A binder for this site on an SCP domain-containing protein from Kickxellaceae has to recognize a chemically mixed surface. The site is built mostly from loops, where aromatic and aliphatic side chains lie among charged groups and exposed backbone. Covering the nonpolar parts can also take water away from their polar neighbours, and a good interface must balance that gain against that cost.

The target sequence is: MLCLINALRSDQNLFPVVYHNKLIQLAQEHAEYQSTHQAVTHVDSAGQIGDRLTRLGFQWSVLAENVGAGAPNVTAMMNVWVKSPRHLANILHPDIKYLGAGVSKGYWVQDFAAPLKNEHNLLKEKIETCPSTSNPTIYT

The starting binder is a nanobody with the sequence: QLQLVESGGGLVQAGGSLRLSCTASGSTIAMGWFRQGPGKEREFVAVIDWEIDFIYYVDSVKGRFTISRDNAKNTLYLQMNSLKSEDTAVYYCAAKGAAHPGKKYWGKGTRVTVSS

The two are predicted to dock like this:
């Protein structure tokens, strides 16, 4: 997922995004909500996305979310989102820095965030290379 | 208005090395390099983001190029080793300022030519 997003962002002269563990958790929890309720939705019984991310301990200034279902793999889900102008606009958002993604029983979530101004990330994130045909190692 | 000045481009033989520099006139939160080869679209090369303490490279340069920053000099570097003919391009410095908007600033570019 990360490399497909960053290829699109490179084509638009945007800086890449990187994974953040709290956004991965946010996205996976909502993917499981969607699969349990068999619904493609931004609604979660745990609250609005901003409140859910704040409770995970991430202070954010920008949030965006793409949701979907029925795609058999990451490439298929990305193709659906890229063809939708609203979903593509989230992927190409100029201010986002972080990515999280999740899937549960064919229900997909892709979350993007920017940190609150003056918030420093004191944790070093491992930089992953974009494998040409491999899944990202962070999702498993 | 943020100004970016690149230097260090030139002619080099394949397998050789070059070091690019980019000096910013003001405060930045991230800086990086893009390149445009002959007849190609501009592509991302590398970024360093010190707001989130992150470094990222395009796959084609990983292990050969190193991005770094001298904070005291407000200068970004790109150390390019094991250069290949496909690395021939105009290299552009790009930066995000410390302000809130998503505005990105560009240098005028420095030319790198790798001869075989």
């Amino acid at each position: 997922m990360l490399c497909l997003i960053n290829a699109l962002r490179s084509d638009q002269n945007l800086f890449p995004v990187v994974y953040h563990n709290k956004l991965i958790q946010l996205a996976q929890e909502h993917a499981e909500y969607q699969s349990t309720h068999q619904a493609v939705t931004h609604v979660d019984s745990a609250g609005q996305i901003g409140d859910r991310l704040t409770r995970l301990g991430f202070q954010w200034s920008v949030l965006a979310e793409n949701v979907g279902a029925g795609a058999p793999n990451v490439t298929a889900m990305m193709n659906v989102w890229v063809k939708s102008p609203r979903h593509l606009a989230n992927i190409l958002h100029p201010d986002i820095k972080y990515l999280g993604a999740g899937v549960s029983k064919g229900y997909w979530v892709q979350d993007f965030a920017a940190p609150l101004k003056n918030e420093h990330n004191l944790l070093k994130e491992k930089i992953e290379t974009c494998p040409s045909t491999s899944n990202p190692t962070i999702y498993t | 208005q943020l100004q970016l000045v690149e230097s260090g481009g030139g002619l080099v033989q394949a397998g050789g090395s070059l070091r690019l520099s980019c000096t910013a006139s003001g405060s930045t939160i991230a800086m990086g390099w893009f390149r445009q080869g002959p007849g190609k679209e501009r592509e991302f090369v590398a970024v360093i983001d010190w707001e989130i303490d992150f470094i990222y490279y395009v796959d084609s340069v990983k292990g050969r190029f190193t991005i770094s920053r001298d904070n005291a000099k407000n200068t970004l570097y790109l150390q390019m080793n094991s250069l290949k003919s496909e690395d021939t391009a105009v290299y552009y410095c790009a930066a995000k300022g410390a302000a809130h908007p998503g505005k990105k600033y560009w240098g005028k570019g420095t030319r790198v030519t790798v001869s075989s």

Residues are numbered sequentially along each chain, without an antibody numbering scheme. All structures and changes in binding described here are computed predictions, and none has been checked by experiment. Each variant is compared with its parent, the best design up to that point.

In the starting model, the binder's Ala30, Phe34, Val47 and Ala94 gather around target Phe15, while its Phe44 and Tyr56 rest against target Pro16.

The first variant carries Asp49Gln. Binder Asp49, like nearby Glu51, forms a salt bridge with Lys97 on a strand of the target. The mutation is predicted to impair binding severely. No reliable bound arrangement emerges, so the glutamine's contacts are unknown. It is both neutral and longer than aspartate, and either difference could matter.

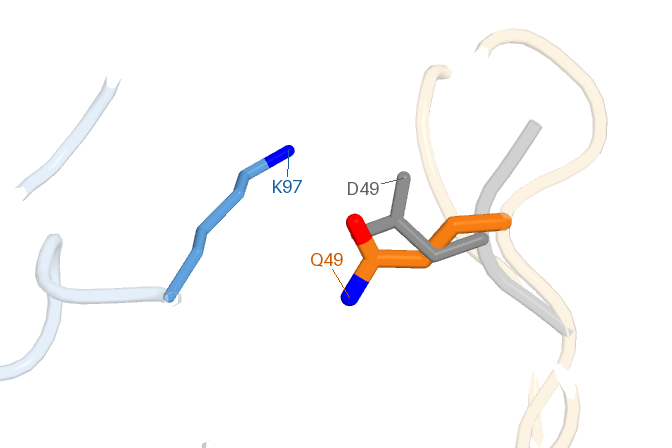
Asp49Gln is overlaid on the parent's pose near target Lys97, with the old side chain in gray, the new one in orange and the target in blue. Only one of the repeated predictions is pictured each time, with dashes for its possible hydrogen bonds; the description keeps to bonds found in a majority of the models.

Val47Met lengthens a binder side chain that lies against target Phe15 and Pro16. The change is predicted to be harmless, though it brings no advantage, and the parent keeps valine. Methionine touches the same two residues, suggesting some latitude in the shape of the nonpolar group here.

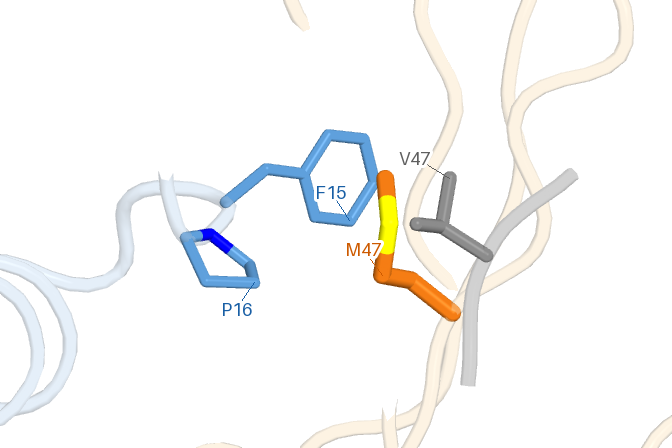
Val47Met is shown beside target Phe15 and Pro16.

Asp49Glu keeps the negative charge that pairs with target Lys97 and moves it out by one methylene. This is predicted to impair binding, and the model cannot place the binder with confidence. The penalty is smaller than with glutamine, which suggests that charge counts but that the carboxylate also needs aspartate's short reach.

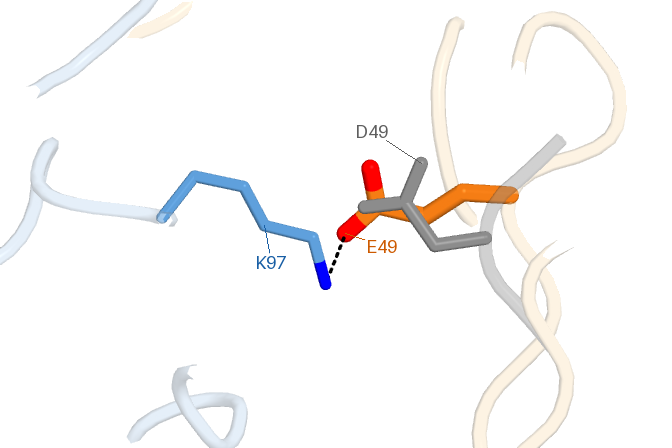
Asp49Glu is shown with target Lys97.

Gly32Lys and Ile55Leu are made together. In the parent, Gly32 only grazes target Phe15, and Ile55 does the same to target Ile127. The pair is predicted to be very harmful and yields no dependable pose. A long, charged side chain in place of glycine may crowd the packing around Phe15, but its effect cannot be separated from the leucine's.

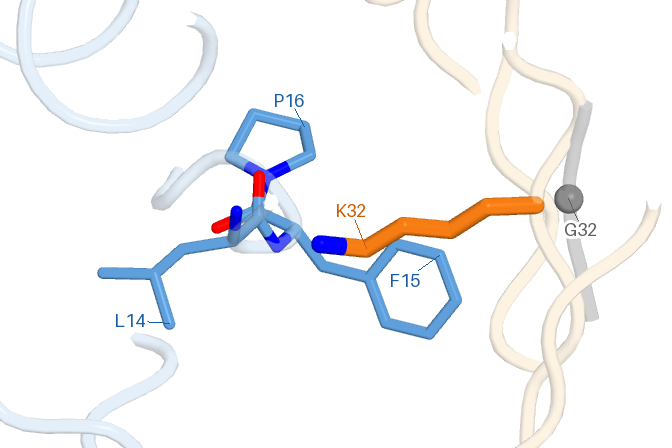
Gly32Lys is overlaid on the parent's pose near target Leu14, Phe15 and Pro16.

Lys104Met alters a residue at the end of the binder's third hypervariable loop, where lysine leans on target Phe15 and donates a hydrogen bond to the backbone of target Asn13. The mutation is predicted to improve binding greatly, and this variant becomes the parent. Methionine gives up the hydrogen bond but packs against both Leu14 and Phe15 of the target. Elsewhere, binder Arg42 gains a hydrogen bond to Asn13, while binder Glu41 comes near the like-charged target Asp11. A flexible, uncharged chain probably suits this hydrophobic patch because it covers the surface without having to desolvate an ammonium group.

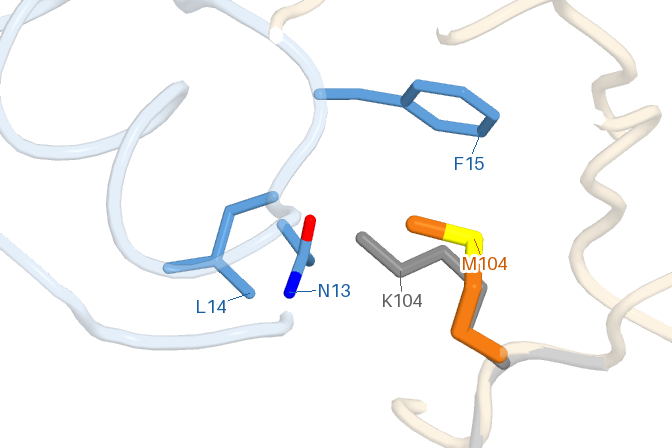
Lys104Met is shown in the new pose with target Asn13, Leu14 and Phe15.

Phe54Met replaces a binder ring that rests on target Val18. The substitution is predicted to be helpful and is carried forward. Methionine keeps the Val18 contact, and the binder shifts so that its Tyr56 also reaches Val18 and its Glu41 no longer sits close to target Asp11. The benefit may come from this resettling, which a pliable side chain could allow more easily than a rigid ring.

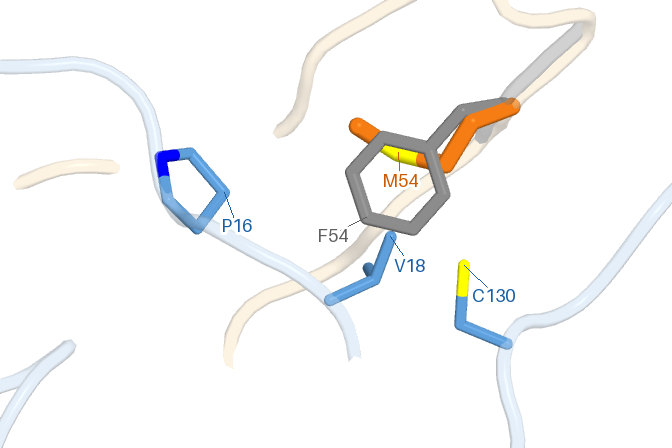
Phe54Met is shown in the new pose with target Pro16, Val18 and Cys130.

His100Glu puts an acid in the binder's third loop, at a position with no lasting target contact. Predicted binding is essentially unchanged, and the mutation is set aside. Glutamate finds no partner either, as expected of a side chain left in solvent.

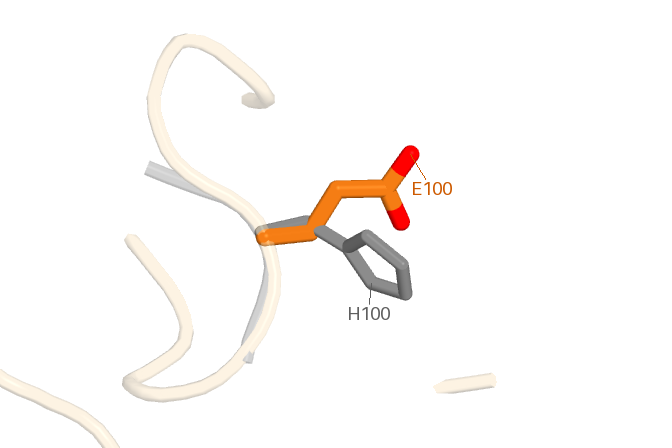
His100Glu is shown with no target residue near enough to draw.

Next door, Pro101Gln removes a proline that just brushes target Asp95. The variant is predicted to bind about as well as the parent, which stays in place. Glutamine makes the same marginal contact, so the proline ring appears dispensable.

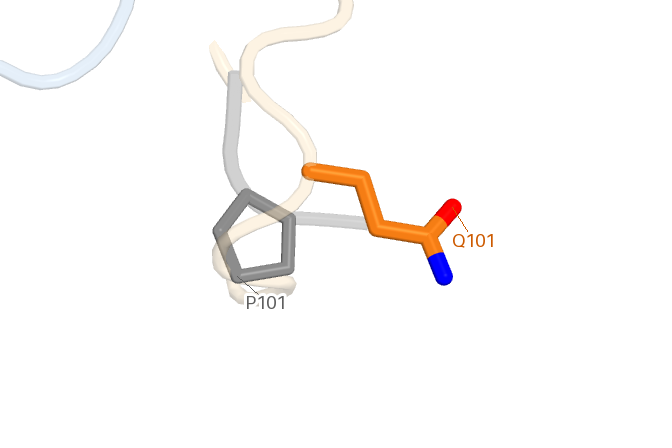
Pro101Gln is shown with no target residue within drawing range.

Lys96Trp changes a third-loop residue that both packs against target Phe15 and hydrogen-bonds to the backbone of target Pro94. It is predicted to impair binding sharply. Tryptophan touches Phe15 and target Lys97, but the backbone bond disappears, as do the contacts of binder Arg42 with target Asn13 and binder Ile52 with target Pro115. Lysine seems to fit because it combines a slender nonpolar stem with a donor at the tip, whereas the bulky indole may unsettle the wider interface.

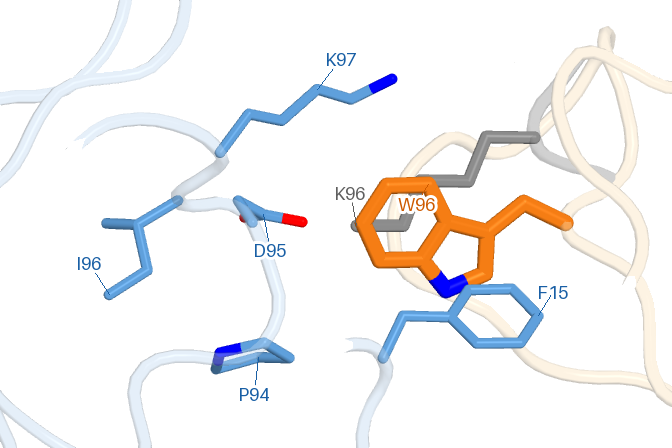
Lys96Trp is shown among target Phe15, Pro94, Asp95, Ile96 and Lys97.

Asp49Tyr exchanges the carboxylate facing target Lys97 for a phenol. This is predicted to be very harmful, and the complex no longer has a well-defined pose. Aromatic rings can interact favorably with lysine, but here a large neutral one apparently cannot stand in for a compact anion.

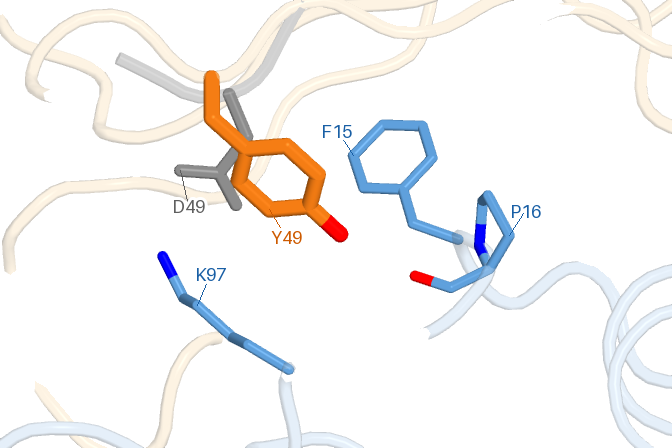
Asp49Tyr is overlaid on the parent's pose near target Phe15, Pro16 and Lys97.

Met104Lys returns lysine to the position where methionine covers target Leu14 and Phe15, now with Met54 present in the binder. The reversal is predicted to impair binding. Lysine recovers its bond to the backbone of target Asn13 but leaves Leu14, while binder Arg42 loses Asn13 and binder Phe44 loses Phe15. That single backbone bond again seems worth less than the contacts that accompany methionine.

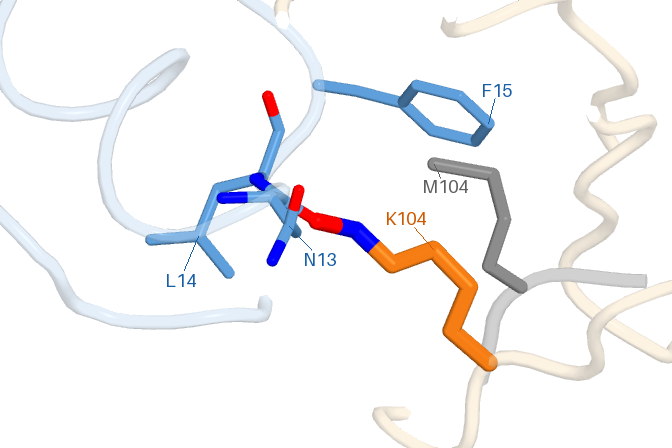
Met104Lys is shown with target Asn13, Leu14 and Phe15.

Ile55Thr is combined with His100Glu. In this parent, Ile55 makes only glancing contact with target Glu128, and His100 has no regular partner. Together the mutations are predicted to improve binding, and both pass into the new parent. Neither new side chain engages the target steadily, so their contacts do not explain the gain. Since His100Glu alone makes no difference, the threonine is the likelier cause, by itself or in concert with the glutamate.

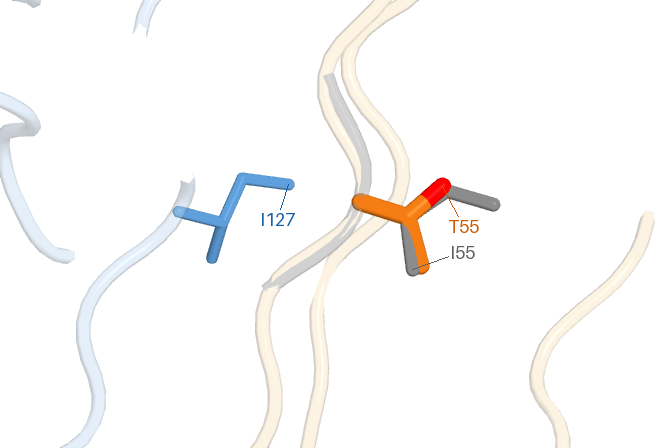
Ile55Thr is shown in the new pose near target Ile127.

Met104Phe places a ring where the current parent's methionine lies against target Phe15. The exchange is predicted to be harmful. Phenylalanine contacts both Leu14 and Phe15 of the target, yet the hydrogen bond from binder Arg42 to target Asn13 is lost. Hydrophobicity alone appears insufficient, and methionine may be preferred to both lysine and phenylalanine because it is at once neutral and flexible.

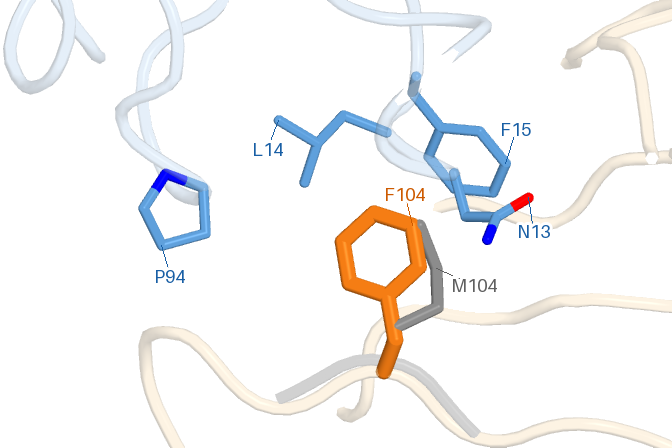
Met104Phe is shown in the new pose with target Asn13, Leu14, Phe15 and Pro94.

Asp49Ser and Pro101Ile come as a pair. The aspartate packs against target Lys97 as well as pairing with its charge, and the proline lightly touches target Asp95. This variant is predicted to impair binding severely. Serine makes no stable target contact, and isoleucine remains at the fringe of Asp95. Binder Met104 picks up target Leu14, while binder Phe44 leaves target Phe15. The missing salt bridge is a plausible cause, given the other results at position 49, although neither mutation is tested alone.

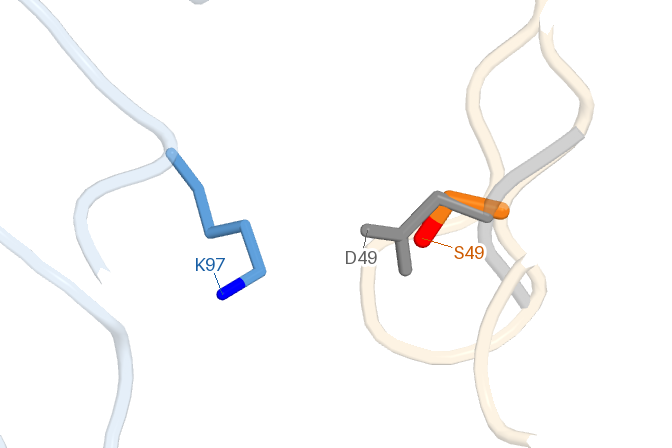
Asp49Ser is shown with target Lys97.

Lys96Ile and Gly102Arg both alter the third loop. In this parent, Lys96 lies on target Phe15, bonds to the backbone of target Pro94 and forms a salt bridge with target Asp95, which also accepts a hydrogen bond from the backbone of Gly102. The combination is predicted to be harmful. Isoleucine retains only the Phe15 contact, and arginine has no consistent partner. Binder Lys62 gains a hydrogen bond to target Thr129, while binder Asp49 loses its packing against target Lys97. The lost polar links to Pro94 and Asp95 probably account for the penalty, though it cannot be divided between the mutations.

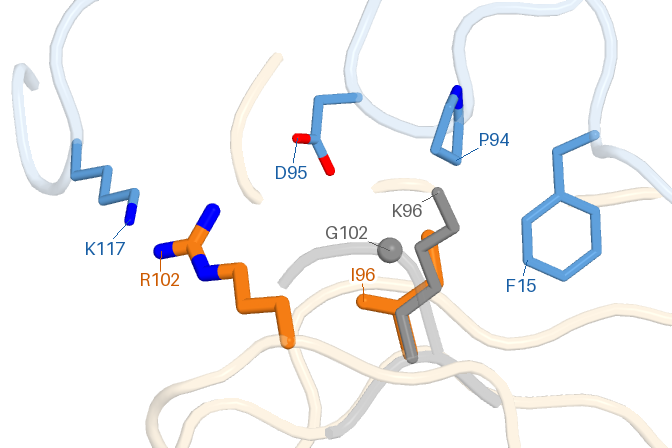
Lys96Ile and Gly102Arg are shown with target Phe15, Pro94, Asp95 and Lys117.

Asp49Thr is paired with Tyr56Leu. The aspartate is the partner of target Lys97, and the tyrosine hydrogen-bonds to target Asn6 while lying against target Pro16, Val18 and Glu128. The two changes are predicted to impair binding greatly. Threonine has no firm hold on the target. Leucine keeps Pro16 and Val18 and trades Glu128 for target Thr129, but has no hydroxyl to offer Asn6. Although binder Met104 gains target Leu14, the binder's Arg42, Phe44 and Ile52 lose contacts with target Asn13, Phe15 and Lys97, respectively. Removing two polar anchors at once seems to loosen much of the interface, with the share of each unresolved.

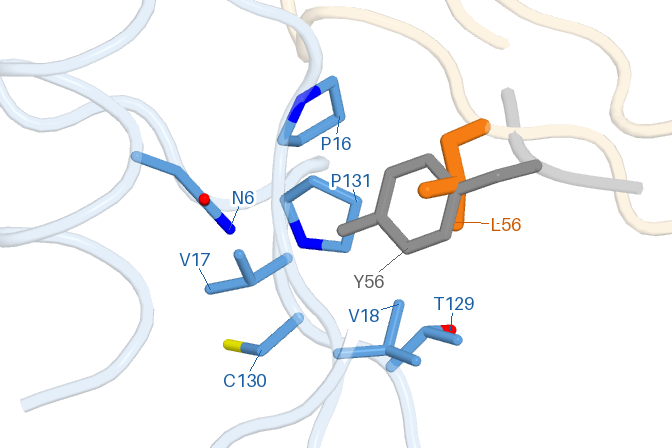
Tyr56Leu is shown with nearby target residues, including Asn6, Pro16, Val18 and Thr129.

Gly102Asn adds a side chain where the binder's backbone bonds to target Asp95. It is predicted to be harmless but no better, so glycine stays. Asparagine forms a hydrogen bond to target Lys117 instead, and one polar contact may roughly compensate for the other.

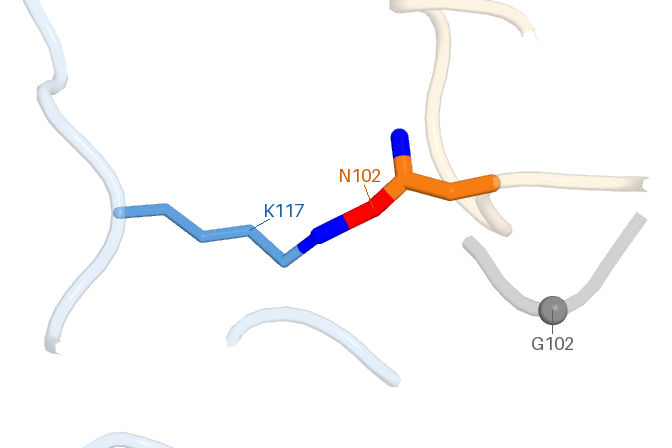
Gly102Asn is shown in the new pose with target Lys117.

The best design of the series carries Phe54Met, Ile55Thr, His100Glu and Lys104Met. It is predicted to bind far better than the starting nanobody, and its interface is modelled with confidence.

Its sequence is: QLQLVESGGGLVQAGGSLRLSCTASGSTIAMGWFRQGPGKEREFVAVIDWEIDMTYYVDSVKGRFTISRDNAKNTLYLQMNSLKSEDTAVYYCAAKGAAEPGKMYWGKGTRVTVSS

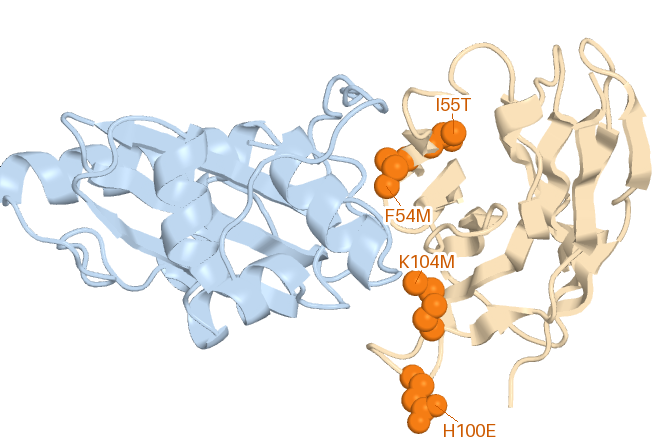
The final complex is shown with the target in pale blue, the binder in pale orange and the side chains that differ from the start as orange spheres.

For this target, the predictions favor a close nonpolar covering of the loop from Leu14 to Val18, centred on Phe15. The binder supplies it through Ala30, Phe34, Phe44, Val47 and Ala94, with methionine tolerated at 47. Flexible methionine is preferred to phenylalanine at binder positions 54 and 104, and to lysine at 104.

Around that core, the favored design makes well-placed polar contacts. Its short acid at position 49, accompanied by Glu51, meets target Lys97. Its Lys96 reaches target Pro94 and Asp95, its Tyr56 bonds to target Asn6, its Arg42 to target Asn13, and its Asp53 pairs with target Lys124. Threonine is favored at binder position 55, at least alongside Glu100, and positions 100 to 102 each accept a polar replacement. The predictions argue against lengthening or neutralizing the binder's Asp49 and against trading its Lys96 for a bulky hydrophobe. Less firmly, because the evidence comes from paired mutations, they also discourage a large charged residue at position 32 and the removal of tyrosine from position 56.